# Side-chain replacements in a minibinder against FliN

The target is the flagellar motor switch protein FliN from Hydrogenothermaceae.

Target sequence: MENQSINVETYPEEENGEKSLNQKEVEKRFEHLDLELLSDVNLRVHVEVGKVEKLFYDILKLKEGDVIKLDKNIEDYIDIYVNGHHFAIGEMVVVNEKYAIRVVDLV

Starting binder sequence: NSLEKQRRRSKVLIALLKDIREQFKERAEKDPSPENIKDFEKVSSQVNDIIEDYEKLIEEIDEKLQ

All structures and binding effects described here come from computation and are not experimental results.

## Round 1: Q23I

Q23I, in the binder's first helix, is predicted to boost binding. Gln23 forms a hydrogen bond with the backbone of target Asn42, whereas Ile23 gives up that bond and only grazes target Val41. A nonpolar side chain may suit the neighborhood of this valine, although so light a contact does not fully explain the gain. The Q23I design becomes the parent.

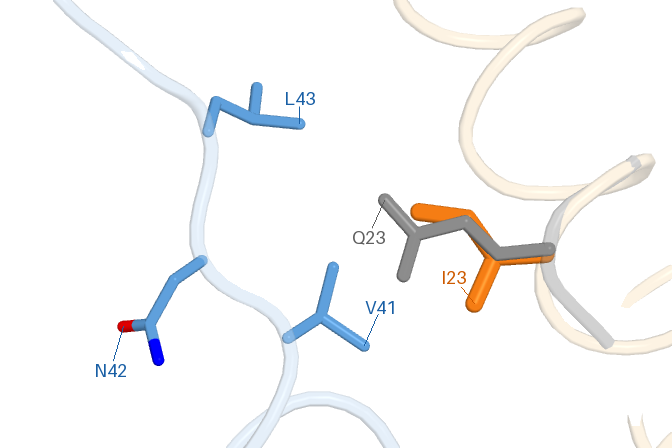
Q23I beside target Val41, Asn42 and Leu43, with the old side chain in gray, the new one in orange and target residues in blue. These views use one predicted model apiece and draw its polar contacts as dashes; the discussion ignores those that don't recur across predictions.

## Round 2: I50D

With I50D, in the second helix, predicted affinity is essentially unchanged. Ile50 rests against target Phe30 and Leu33. Asp50 still meets Phe30, adds His32, and hydrogen-bonds to the target backbone at Glu31, His32 and Leu33. Nearby contacts rearrange, and binder Gln46 loses its own bond to the His32 backbone. The new polar bonds plausibly offset the loss of hydrophobic packing, and the parent keeps Ile50.

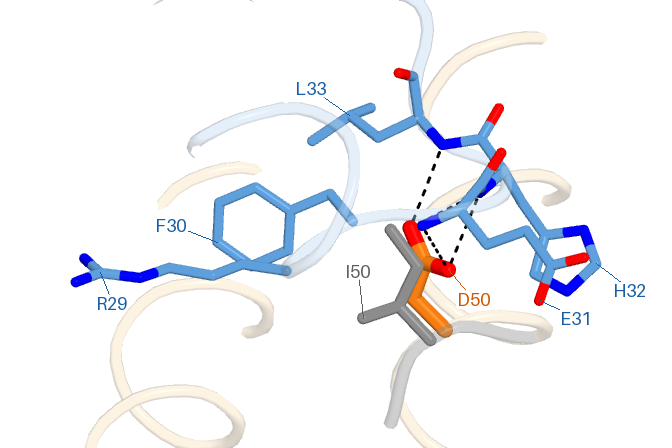
I50D with target residues Arg29 through Leu33.

## Round 3: D49S

D49S makes no appreciable difference to predicted binding. Neither aspartate nor serine at this second-helix position holds a persistent contact with the target, which probably explains why removing the charge matters so little. Asp49 is retained.

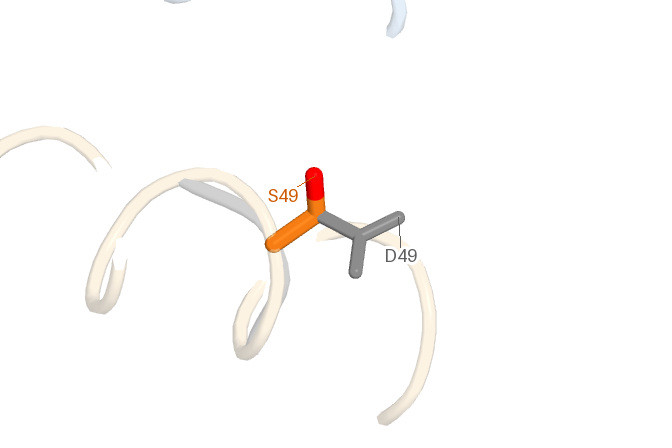
D49S, with no target residue near enough to be drawn.

## Round 4: F24Y

The F24Y variant is less likely to bind, by the model. Phe24, in the first helix, lies against a hydrophobic patch formed by target Leu37, Leu38 and Val41. Tyr24 keeps the latter pair but meets Leu37 through a backbone hydrogen bond, while binder Gln46 loses its bond to target His32. The added hydroxyl may be costly to accommodate in these nonpolar surroundings, even with a bonding partner. The replacement is dropped.

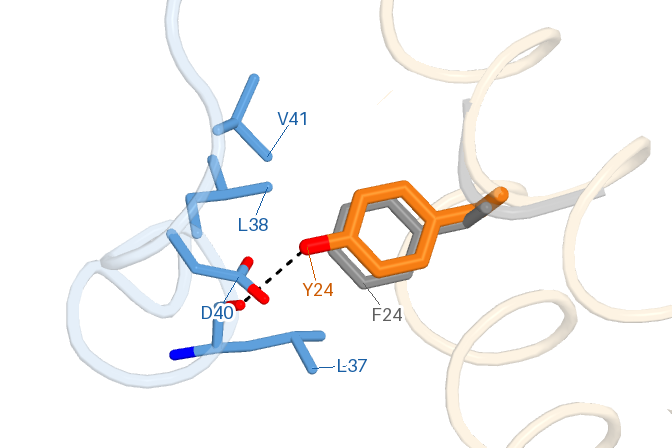
F24Y with target Leu37, Leu38, Asp40 and Val41.

## Round 5: A15F

Predicted affinity decreases with A15F. Ala15, in the first helix, sits against His85 on a target strand. Phe15 also contacts this histidine, but the neighboring binder Leu16 no longer does. The ring appears to displace an existing interaction without finding a new partner, so the parent keeps alanine.

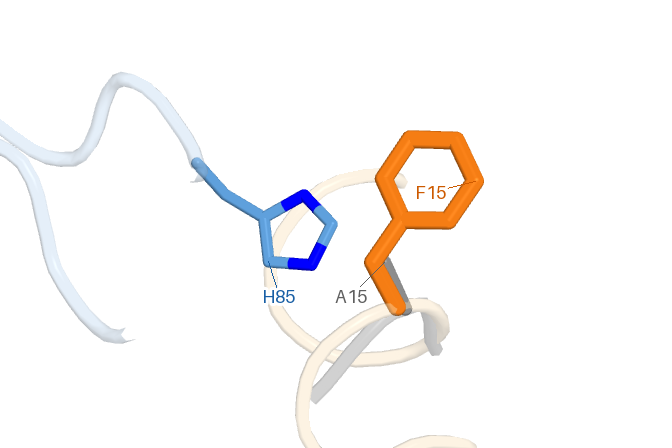
A15F next to target His85.

## Round 6: K42N

K42N leaves the variant about as likely to bind as the parent, by the model. Lys42, in the second helix, forms a salt bridge with target Asp34 and leans on Leu37. The shorter, neutral Asn42 loses the bridge and merely brushes Leu37. Elsewhere, binder Arg9 gains a backbone bond to target Leu106 and binder Gln46 loses its bond to His32. The salt bridge seems dispensable, perhaps because water competes for both charges. Lys42 stays.

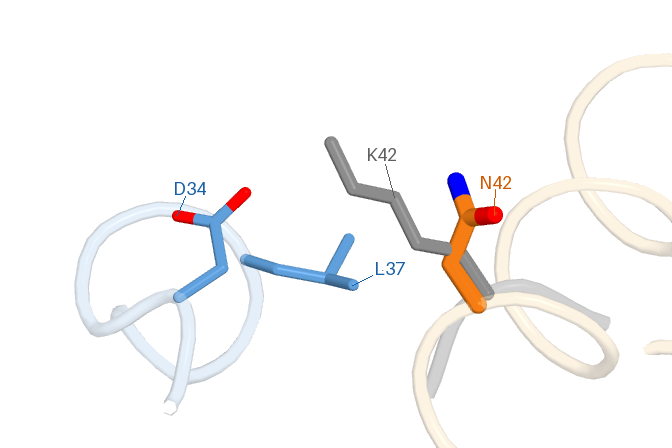
K42N with target Asp34 and Leu37.

## Round 7: F24L

F24L is predicted neither to boost nor to diminish binding. Of the target patch covered by Phe24, the smaller Leu24 retains only Leu38. Binder Val43 also comes to touch Leu38, while binder Lys42 loosens against target Asp34 and Leu37. Taken with the tyrosine result, this suggests that a wholly nonpolar side chain matters more at position 24 than an aromatic ring. The parent is unchanged.

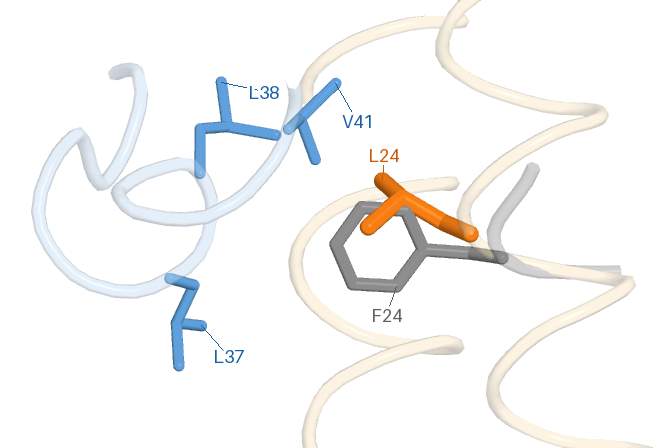
F24L with target Leu37, Leu38 and Val41.

## Round 8: L16W

L16W is predicted to diminish binding severely. Leu16, in the first helix, nestles against Val82, His85 and Phe87 on the target's strands. With tryptophan, the model cannot place the binder reliably, so no new contacts can be assigned. The likeliest reading is that the bulky indole does not fit a space that leucine already fills. The replacement is discarded.

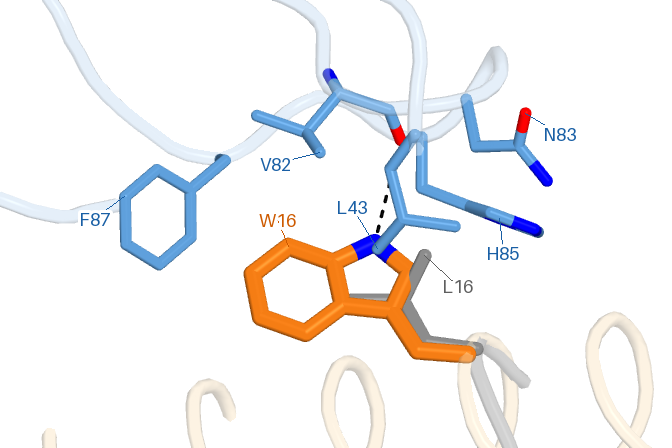
L16W with target Leu43, Val82, Asn83, His85 and Phe87.

## Round 9: L17E

With L17E, the binder is less likely to bind, by the model. Leu17, in the first helix, makes hydrophobic contact with target Phe30, whereas Glu17 hardly reaches the ring. A carboxylate is a poor match for an aromatic face and is costly to strip of water, which probably accounts for the decline. Leu17 is kept.

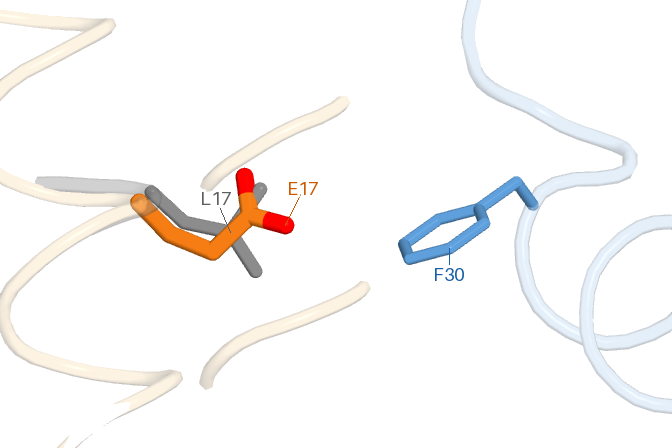
L17E beside target Phe30.

## Round 10: D53A

Predicted affinity increases sharply with D53A, in the second helix. Asp53 only skims target Arg29, whereas Ala53 fits against Glu25, Val26 and Arg29 on a target helix. Arg29 loses its contact with binder Tyr54 but gains a salt bridge to binder Glu52, a backbone hydrogen bond with Asp49 and packing with Ile50.

The small methyl group probably lets the helices approach more closely, and removing a negative charge near target Glu25 may also help. The Q23I+D53A design becomes the parent.

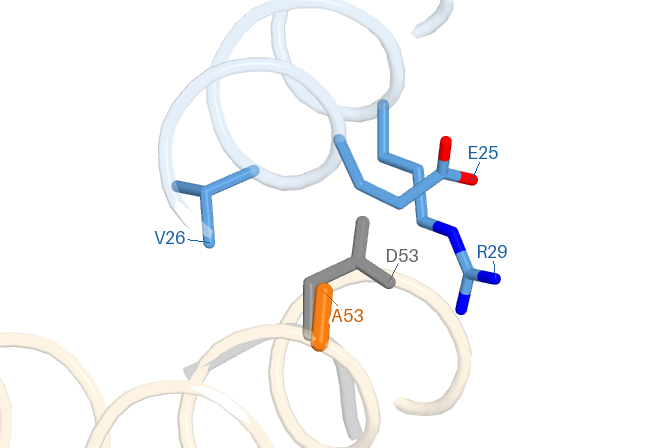
D53A with target Glu25, Val26 and Arg29, the old binder superimposed on the new pose.

## Round 11: E60R

E60R, farther along the second helix, is predicted to diminish binding substantially. In the current parent, Glu60 hydrogen-bonds to target Ser20 and Asn22, while Arg60 loses these bonds and lies against Leu21. Binder Asp49 and Glu52 also lose their bonds to target Arg29, and Ala53 parts from Glu25, although binder Gln6 gains packing with target Gln23. Glutamate may anchor the start of the target helix as a hydrogen-bond acceptor, a role arginine cannot fill. Glu60 remains.

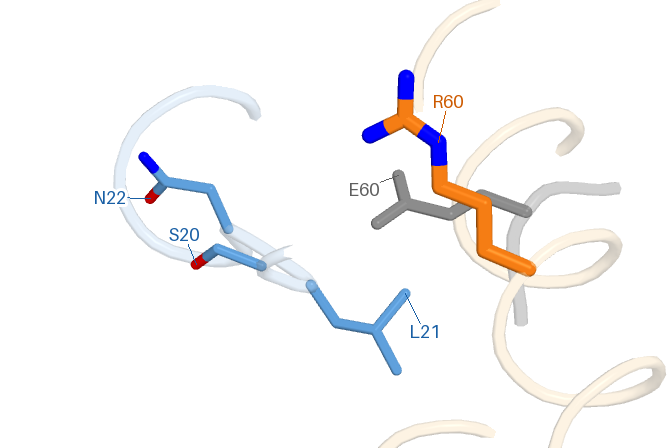
E60R with target Ser20, Leu21 and Asn22.

## Round 12: R9P

Predicted affinity decreases when R9P is introduced into the first helix. Arg9 makes only glancing contact with target Val107 in this parent, whereas Pro9 packs against it, as does binder Arg8 in the variant. These added contacts do not explain the decline. Proline lacks the backbone amide hydrogen that a helix needs, so local distortion is a plausible cause. The replacement is not adopted.

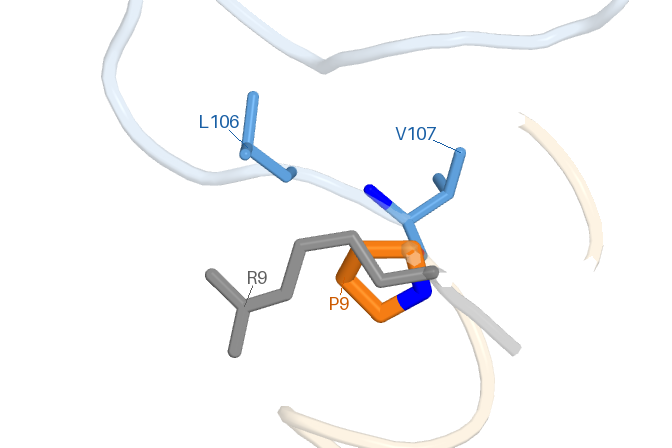
R9P with target Leu106 and Val107.

## Round 13: A53V

A53V is predicted to diminish binding. Val53 keeps alanine's contacts with target Glu25, Val26 and Arg29 and adds Asn22, while binder Gln6 and Ser10 gain hydrogen bonds near the target's N-terminus. However, binder Glu52 loses its salt bridge to Arg29, and binder Leu57 separates from target Gln23. The branched side chain may wedge the helices apart, and valine is also a weaker helix former. Ala53 is retained.

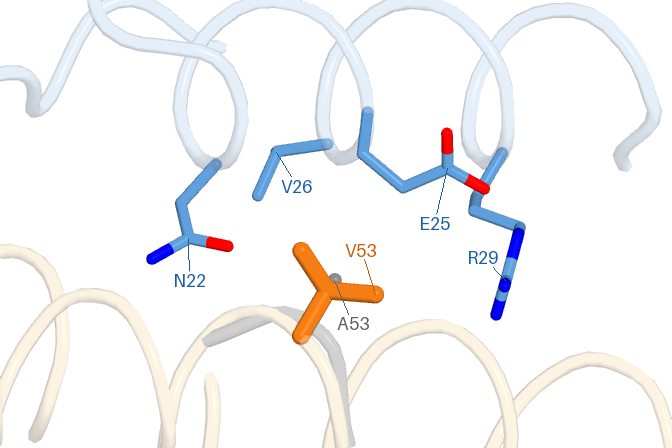
A53V with target Asn22, Glu25, Val26 and Arg29.

## Round 14: A53W

The A53W variant is far less likely to bind, by the model. The binder shifts on the target, and Trp53 lies against target Ile6 and Arg29, leaving alanine's partners Glu25 and Val26. Binder Asp49 and Glu52 lose their bonds to Arg29, and Leu57 loses target Asn22. Together with the valine result, this points to a size limit at position 53. The parent again keeps alanine.

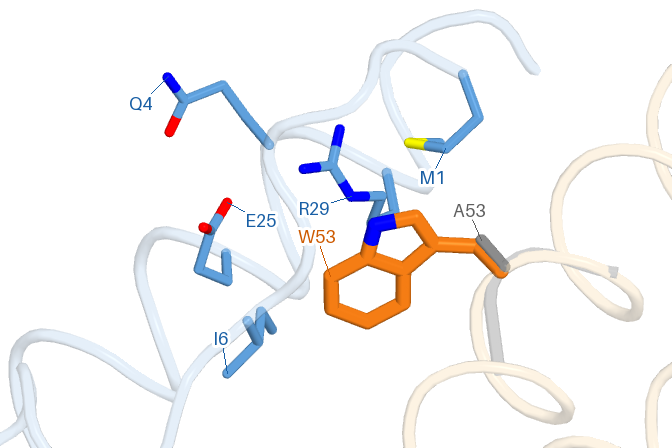
A53W with target Met1, Gln4, Ile6, Glu25 and Arg29, the old binder overlaid on the new pose.

## Round 15: Q6Y

For Q6Y, early in the first helix, predicted affinity decreases. Binder Gln6 hydrogen-bonds to target Gln23, whereas Tyr6 instead contacts Thr10 and Tyr11 in the target's N-terminal segment. Binder Arg9 also gains contact with target Leu106. Packing against a possibly mobile segment may be poor compensation for a hydrogen bond to the target helix. Gln6 stays.

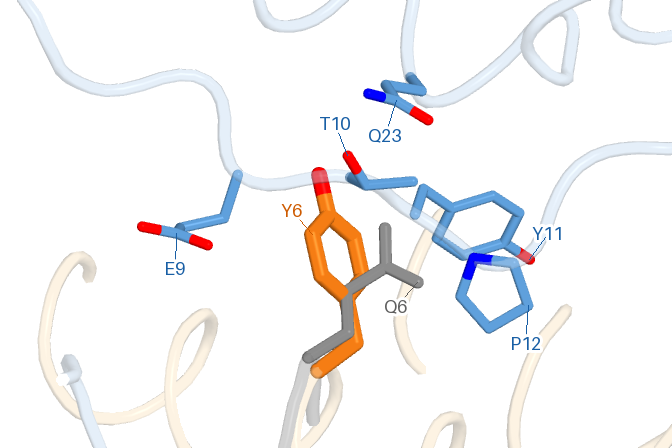
Q6Y with target Glu9, Thr10, Tyr11, Pro12 and Gln23.

## Round 16: R9S

R9S has little effect on predicted affinity. Like Arg9, Ser9 only brushes target Val107. The long, charged side chain therefore seems unnecessary, which supports the idea that proline's penalty arises from its effect on the backbone. The parent is kept.

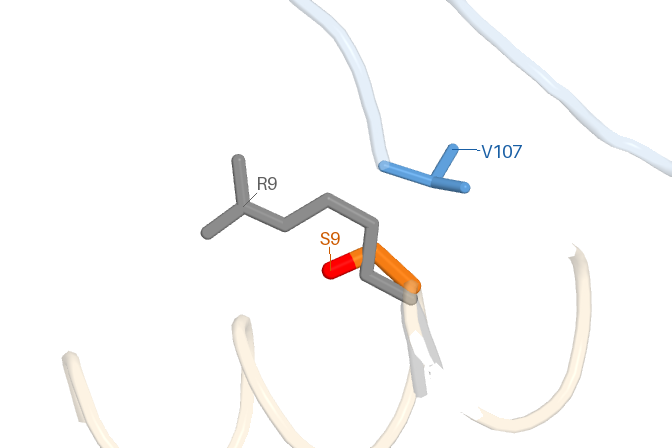
R9S beside target Val107.

## Final design

The best design is Q23I+D53A. It has a confidently modelled interface and is predicted to bind far more strongly than the starting binder, with the larger step coming from D53A.

Final binder sequence: NSLEKQRRRSKVLIALLKDIREIFKERAEKDPSPENIKDFEKVSSQVNDIIEAYEKLIEEIDEKLQ

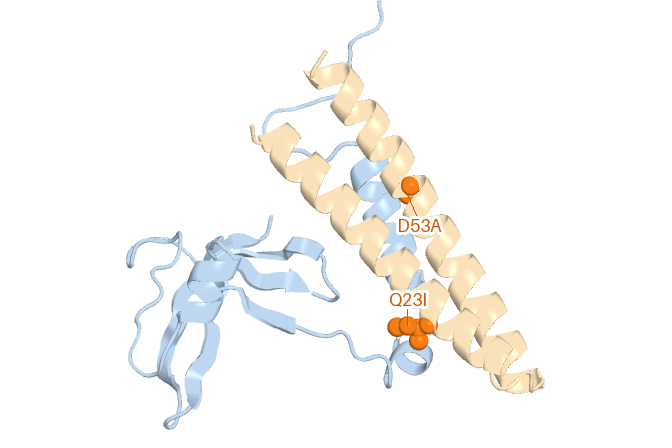
The final complex, with the target in pale blue, the binder in pale orange and the side chains that differ from the start as orange spheres.

## What the target favors in a binder

Along the first helix, the predictions favor nonpolar side chains of suitable size. Binder Leu16 fits target Val82, His85 and Phe87, and Leu17 covers Phe30. Phenylalanine or leucine serves at position 24 near target Leu38, while isoleucine is preferred to glutamine at 23 and alanine to phenylalanine at 15.

Against the target helix running from Asn22 to Phe30, the predictions favor a small residue and well-placed polar partners. Alanine is the best residue tried at binder position 53, accompanied by a salt bridge from Glu52 to target Arg29. Binder Glu60 supplies hydrogen bonds to target Ser20 and Asn22, and Gln6 to target Gln23. Binder positions 9, 42, 49 and 50 each tolerated a polar replacement in the parent tested.

The predictions disfavor added bulk at binder positions 6, 15, 16 and 53, a negative charge at 17 or 53, tyrosine at 24, arginine at 60 and proline at 9. Extra contacts alone are a poor guide, since several variants gain them while displacing existing interactions and losing predicted affinity.